Researcher: The target is a mobilization protein from Gammaproteobacteria: MLISSFHERQTRNNEKIKQLLNFLKEETYSDFKTLMLLFGFRDHKSLYSLLAKTERMGLIQKHVLESRTMKISLWGITSDGWRWC

The starting minibinder is: ESLFELQKELVEELKELLKSGKGNYKAVYDILMPYQKKLDKFIEELREEEDDDEEESSSSSSISSRTLRDAIMFRRNIIINMAILLILEQQQ

Predicted starting complex, target first:
């Protein structure tokens, strides 16, 4: 049975969500590369999956700001995210 | 070139823009974008230095980690300011 492996992975994911939310509580918004650099993710899929999961939980929200020449995506903490940690 | 010197250079460019009376959202954006690129290079160079000195939380690692974090946060602040400028430009 791989139950301990699943529990350890779930625990690590929750710890990463707490790290993300604590960072966003202090800094309010962040772009993707900042999170990659600060939290030591090995690849973009891992961080993207965490962000997608955390947003699906309603704890963060993606904001896209766009002009003719540039597009900036920022993730910000929600009221629910603030209470969660 | 140190992180402090990059910060000082950016502030001076913004001050000169304000003094010129030619400031607008695009002008500020055009000043900020190159500093994002300079910081990407600076951060990459710092990460390469950490790879050479990786000893698991030694004293030199502690100093490099703070400088690396400060550079990453400065770069993030540039991105936040460019996002604010995009919002303000669209409201105009």
């Amino acid at each position: 049975m791989l139950i301990s492996s699943f529990h350890e992975r779930q625990t690590r994911n929750n710890e990463k969500i707490k790290q993300l939310l604590n960072f966003l509580k202090e800094e309010t918004y962040s772009d993707f590369k900042t999170l990659m650099l600060l939290f030591g993710f090995r690849d973009h899929k891992s961080l993207y999956s965490l962000l997608a999961k955390t947003e699906r939980m309603g704890l963060i929200q993606k904001h896209v700001l766009e002009s003719r020449t540039m597009k900036i995506s920022l993730w910000g903490i929600t009221s629910d995210g603030w209470r969660w940690c | 070139e140190s992180l402090f010197e990059l910060q000082k250079e950016l502030v001076e460019e913004l001050k000169e823009l304000l003094k010129s009376g030619k400031g607008n959202y695009k002008a500020v954006y055009d000043i900020l974008m190159p500093y994002q690129k300079k910081l990407d290079k600076f951060i990459e160079e710092l990460r390469e230095e950490e790879d050479d000195d990786e000893e698991e939380s030694s004293s030199s690692s502690s100093i490099s980690s703070r400088t690396l974090r400060d550079a990453i946060m400065f770069r993030r602040n540039i991105i936040i300011n460019m996002a604010i400028l995009l919002i303000l430009e669209q409201q105009q």

Modeller: Every structure and binding outcome here is a computational prediction, not a measurement.

Researcher: The first step is R75Y. Binder Arg75, on helix 3, forms a salt bridge with target Asp31 and lies against the like-charged Lys33. How does the swap affect binding?

Modeller: Very negatively, most likely. Tyrosine still touches target Lys33 but loses the salt bridge, which probably outweighs any relief from charge repulsion.

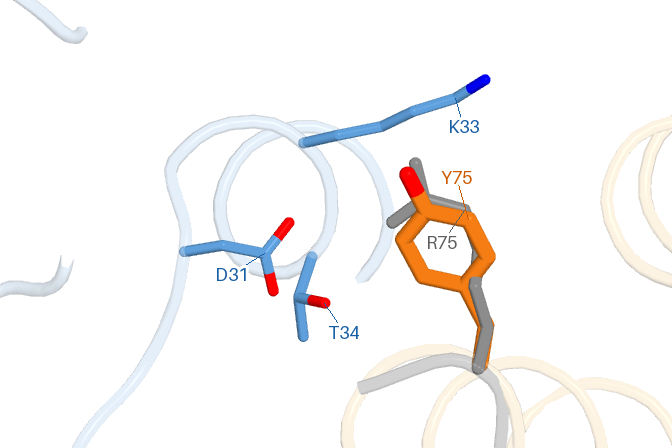
R75Y near target Asp31, Lys33 and Thr34, with the old side chain gray, the new one orange and target residues blue. Each close-up shows one of several predicted models, with close polar atoms joined by dashes; the description keeps to bonds found in a majority of the models.

Researcher: Back on the starting design, take D53L, R75Y and R76N. Binder Asp53, on helix 2, has no steady contact. Arg76 pairs with target Glu27, touches Thr34 and hydrogen-bonds to the Glu27 and Tyr29 backbone. Does binding drop?

Modeller: Yes, predicted binding drops sharply, with no reliable pose. R75Y alone could account for that, so the other swaps can't be judged.

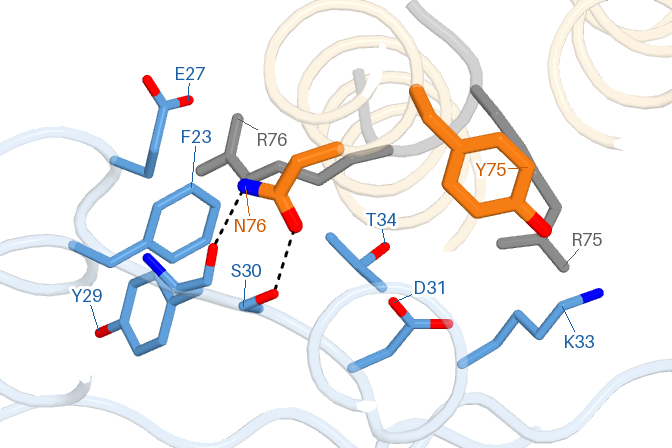
R76N and R75Y near target Glu27, Tyr29, Asp31 and Lys33.

Researcher: Binder Ile43, on helix 2, rests against target Leu37. After I43V, how well does the design bind?

Modeller: Probably about as well as before, and the swap isn't kept. Valine still reaches target Leu37, so the extra carbon seems dispensable.

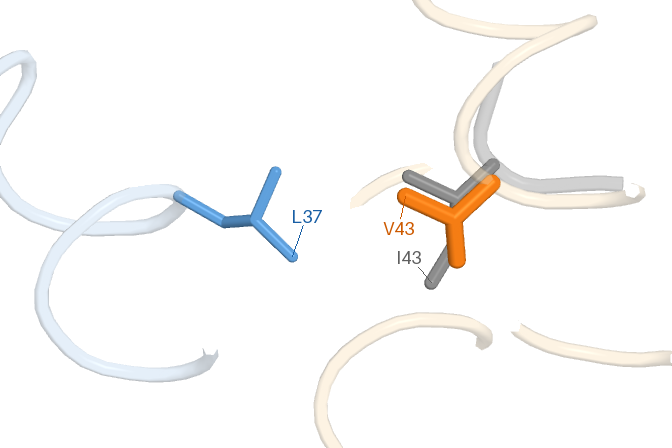
I43V beside target Leu37.

Researcher: R75N puts a neutral amide in place of the arginine paired with target Asp31. Is it an upgrade?

Modeller: No, a large predicted downgrade, leaving the binder's placement uncertain. Asparagine presumably lacks both the reach and the charge for that pairing.

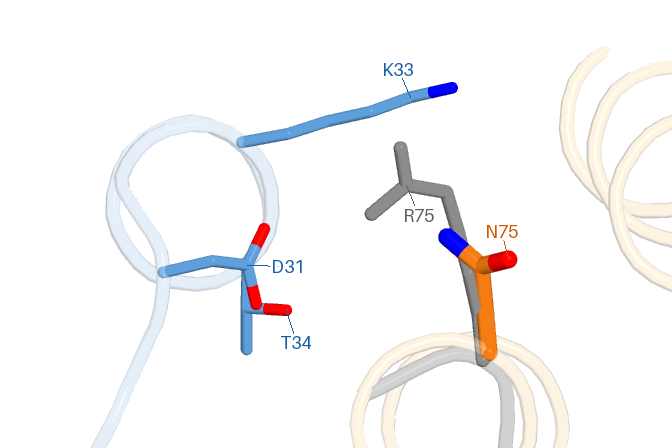
R75N near target Asp31, Lys33 and Thr34.

Researcher: Next come M73L, R76N and L86I, all on helix 3. Met73 touches target Phe23 and Glu27, Arg76 pairs with that glutamate, and Leu86 meets target Leu65, Met70 and Ile72. Stronger or weaker?

Modeller: Stronger, as modelled, so this becomes the parent sequence, the best design so far and the base for further swaps. Leu73 keeps the same partners, while Ile86 adds target Glu66 and Lys71. Asn76 gives up the salt bridge but nestles against target Phe23, Ser30 and Thr34, hydrogen-bonding to Glu27, Ser30 and the Tyr29 backbone. Target Lys33 also switches its salt bridge from binder Asp40 to Glu44. A closer polar fit may help, but no swap can be credited alone.

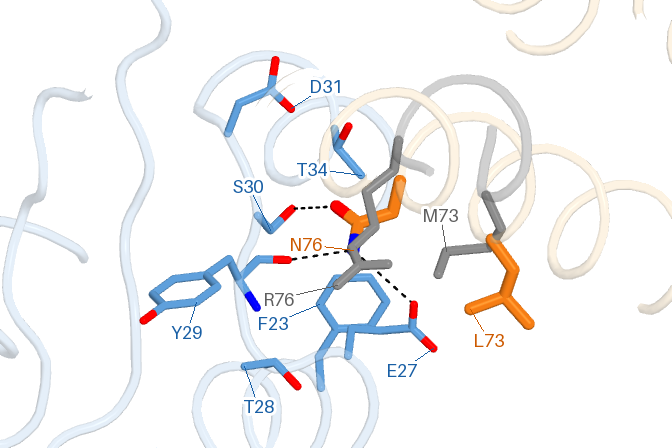
R76N and M73L near target Phe23, Glu27, Tyr29, Ser30 and Thr34.

Researcher: Now E44D, R75L and L85N. Binder Glu44 pairs with target Lys33, Arg75 bonds to target Asp31 and now Thr34, and Leu85 grazes target Met70. What happens to binding strength?

Modeller: Predicted strength decreases greatly, and no dependable pose emerges. Losing the arginine is a likely cause, though the shorter acid at binder position 44 could contribute.

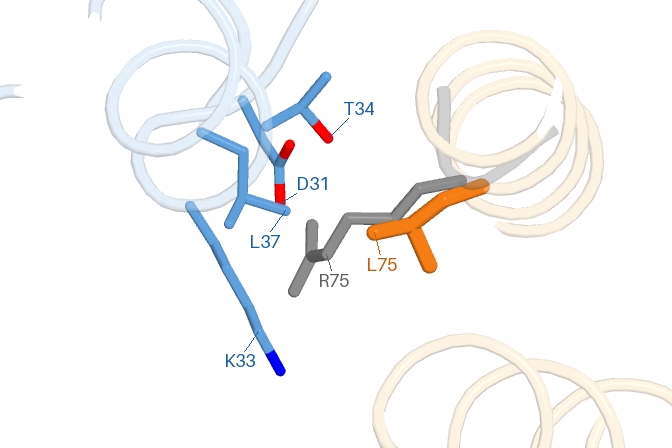
R75L near target Asp31, Lys33, Thr34 and Leu37.

Researcher: N76F replaces the asparagine hydrogen-bonded to target Glu27, Ser30 and Tyr29. How would you describe its impact?

Modeller: Strongly negative, most likely, with no trustworthy placement. A phenyl ring cannot make those bonds and may be too bulky for the site.

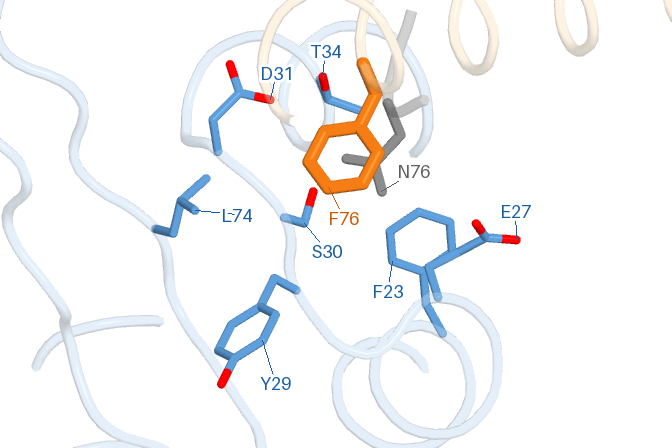
N76F near target Phe23, Glu27, Tyr29 and Ser30.

Researcher: Judge L85Y, on helix 3, where leucine only brushes target Met70. Does binding drop?

Modeller: Yes, it drops in the prediction. Tyrosine also just brushes target Met70, and binder Lys26 gains contact with that methionine. The contacts don't explain the loss.

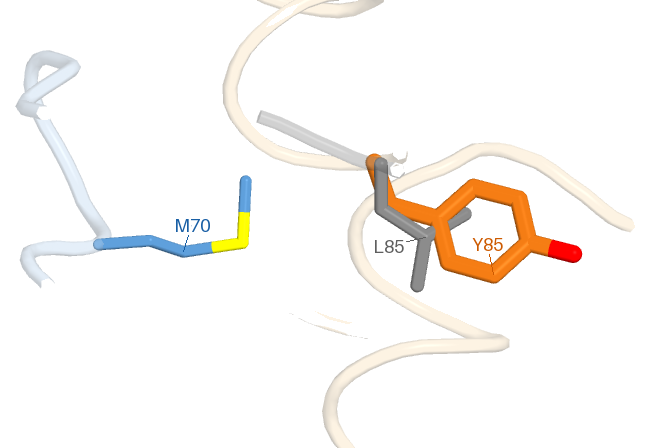
L85Y beside target Met70.

Researcher: R75L alone replaces the arginine bonded to target Asp31 and Thr34. How well does this variant bind?

Modeller: Probably far less well than the parent sequence, and its pose is unresolved. Leucine offers neither charge nor side-chain hydrogen bonds. Aromatic, amide and aliphatic replacements all fare badly, suggesting that the salt bridge matters.

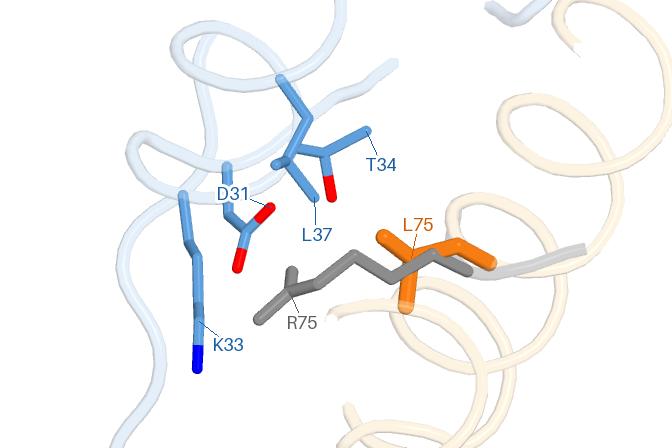
R75L beside target Asp31, Lys33, Thr34 and Leu37.

Researcher: Consider Q36E, L85N and Q90E. Binder Gln36 has no stable contact, Leu85 skims target Met70, and Gln90 touches target Glu66 and Ser67, hydrogen-bonding to the Glu66 backbone. An upgrade?

Modeller: No, more of a predicted sidegrade, so the parent sequence stays. Glu36 finds no steady partner, Asn85 still skims the methionine, and Glu90 retains only target Ser67. That backbone bond seems expendable, unless the swaps offset one another.

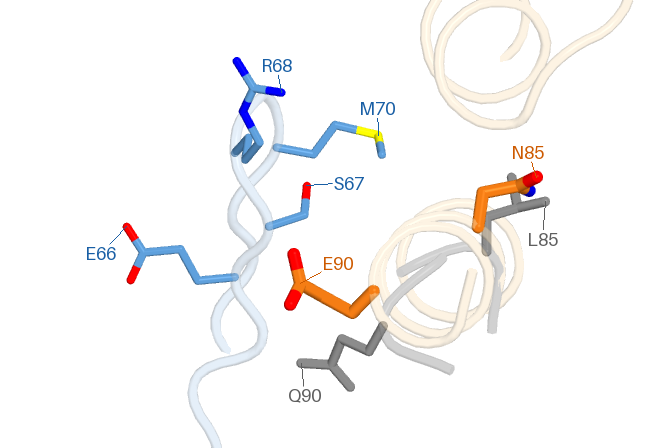
Q90E and L85N near target Glu66, Ser67 and Met70.

Researcher: Binder Arg47, on helix 2, hydrogen-bonds to the backbone of target Leu37 and Leu38 and touches Gly40. Is R47K stronger or weaker than the parent sequence?

Modeller: Weaker, by prediction. Lysine keeps only the bond to target Leu37, and binder Asp51 loses its salt bridge with target Arg42. Arginine's broad tip probably spans neighbouring backbone carbonyls better than a single amino group.

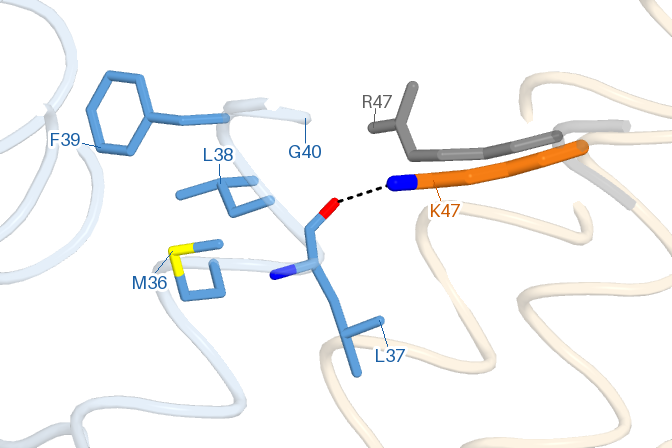
R47K near target Leu37, Leu38 and Gly40.

Researcher: Binder Tyr29, also on helix 2, lies against target Met70 and hydrogen-bonds to the Lys71 backbone. What does Y29K do to binding strength?

Modeller: Computed strength decreases. Lysine still meets target Met70, but the backbone bond goes, along with contacts elsewhere to target Thr69, Lys71 and Ile72. The rigid ring and its hydroxyl may help seat this stretch.

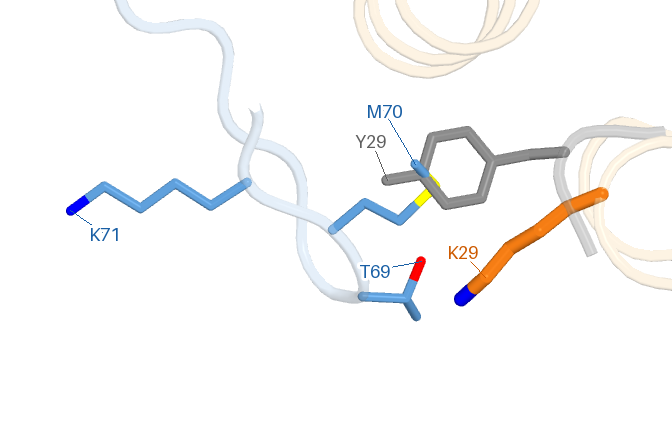
Y29K near target Thr69, Met70 and Lys71.

Researcher: Binder Ile79, on helix 3, touches target Asp31 and Ile72. What is the impact of I79V?

Modeller: Positive, most likely, and the swap joins the parent sequence. Valine stays against target Asp31 but no longer reaches target Ile72. A smaller side chain might let the helix settle more comfortably, though the contacts alone don't explain the gain.

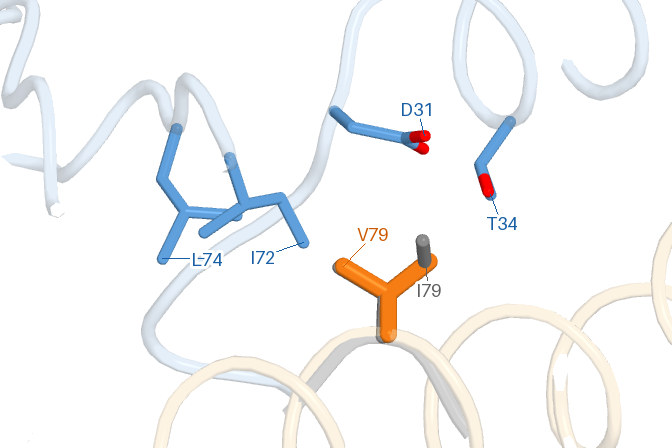
I79V near target Asp31, Thr34, Ile72 and Leu74.

Researcher: The next step combines R47N, I72M and I86K. Binder Arg47 holds the target backbone at Leu37 and Leu38, binder Ile72 meets target Phe23 and Leu38, and Ile86 covers a patch including target Leu65, Met70 and Ile72. Does binding drop?

Modeller: Yes, it is predicted to fall steeply, without a credible pose. Lysine would bring charge into a hydrophobic patch, and asparagine may fall short of the backbone, but the swaps' effects can't be separated.

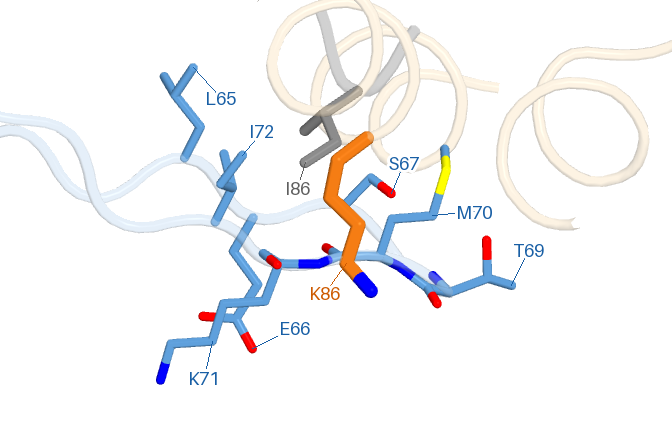
I86K laid onto the earlier design's pose, near target Leu65, Met70 and Ile72.

Researcher: Take R75N, N76Y and N77K. Binder Arg75 pairs with target Asp31, Asn76 bonds around target Ser30, and Asn77 hardly reaches target Glu27. How well does this bind?

Modeller: Probably much less well than before, with no clear docking position. R75N is damaging alone in the starting design, and tyrosine may crowd binder position 76, as suspected for phenylalanine.

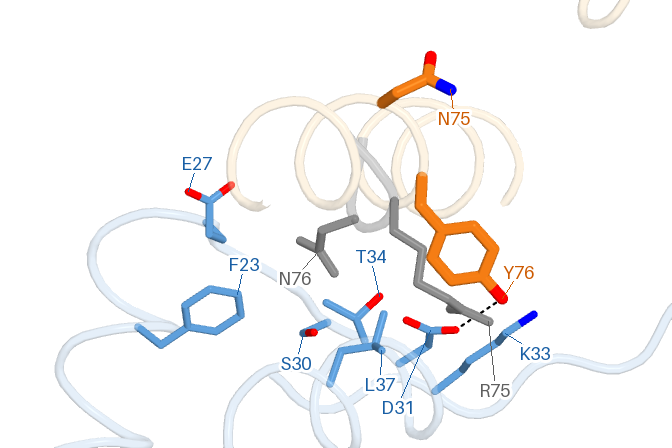
N76Y and R75N near target Glu27, Ser30, Asp31 and Thr34.

Researcher: What about Y29R, I80F and Q90R? Binder Tyr29 and Gln90 bond to the target backbone at Lys71 and Glu66, respectively, while Ile80 grazes target Glu27 and Tyr29. An upgrade?

Modeller: No, a predicted downgrade. Arg29 touches target Met70 and hydrogen-bonds to Thr69, Phe80 only grazes target Tyr29, and Arg90 rests against target Glu66 and Ser67. Both backbone bonds disappear. Given Y29K, losing the binder's tyrosine plausibly contributes.

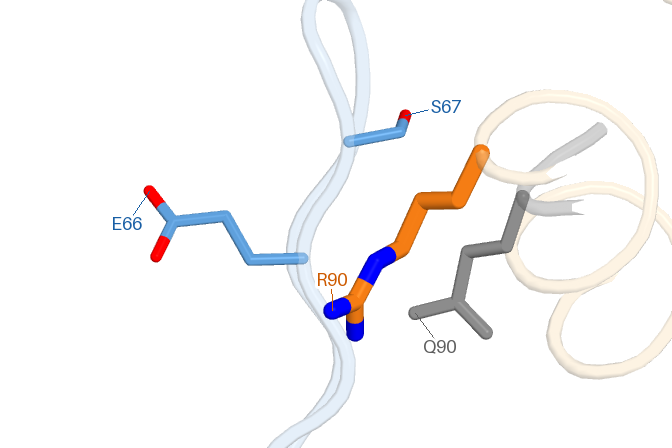
Q90R near target Glu66 and Ser67.

Researcher: N77R changes the helix 3 asparagine that just skims target Glu27. Stronger or weaker than the parent sequence?

Modeller: Neither, about on par in the prediction, so it isn't kept. Arg77 gains a salt bridge with target Glu27, perhaps offset by the cost of shedding water and fixing a flexible side chain in place.

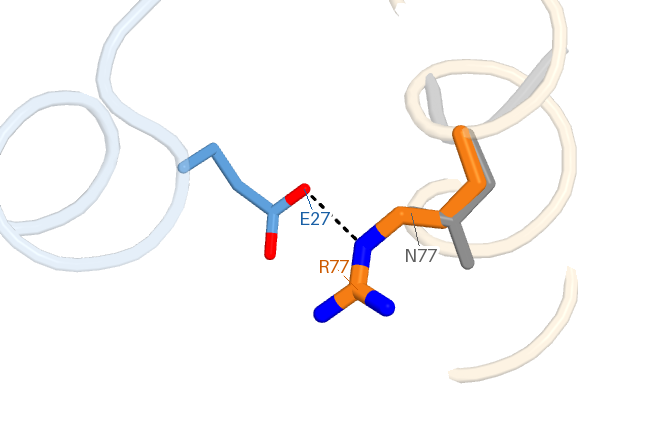
N77R beside target Glu27.

Researcher: Which design comes out best overall?

Modeller: The one carrying M73L, R76N, I79V and L86I, which has a confidently modelled interface and is predicted to bind better than the start: ESLFELQKELVEELKELLKSGKGNYKAVYDILMPYQKKLDKFIEELREEEDDDEEESSSSSSISSRTLRDAILFRNNIVINMAILIILEQQQ

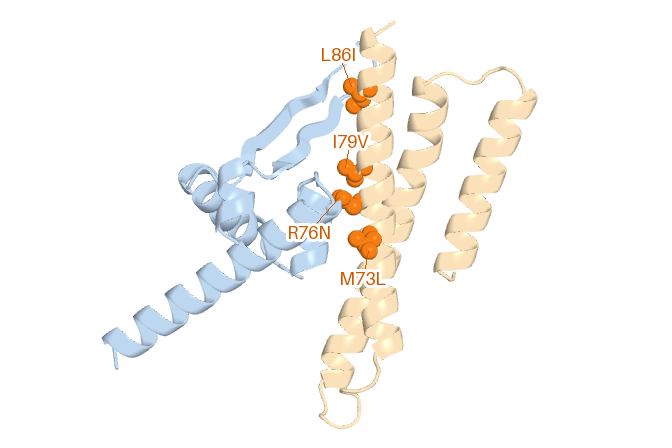
The final complex, with the target pale blue, the binder pale orange and side chains that differ from the start as orange spheres.

Researcher: What does this target want from a binder?

Modeller: On helix 3, the predictions favor arginine at 75, paired with target Asp31, and valine over isoleucine at 79. They also favor, as a set, leucine at 73, a compact hydrogen-bonding asparagine at 76, and hydrophobic isoleucine at 86 against target Leu65, Met70 and Ile72. On helix 2, they favor Tyr29 and Arg47, both bonding to the target's backbone, while position 43 accepts isoleucine or valine.

They argue against neutral replacements at binder position 75, aromatic bulk at 76, lysine at 29 or 47, tyrosine at 85 and, less certainly, charge at 86. An extra salt bridge from position 77 brings no clear predicted gain.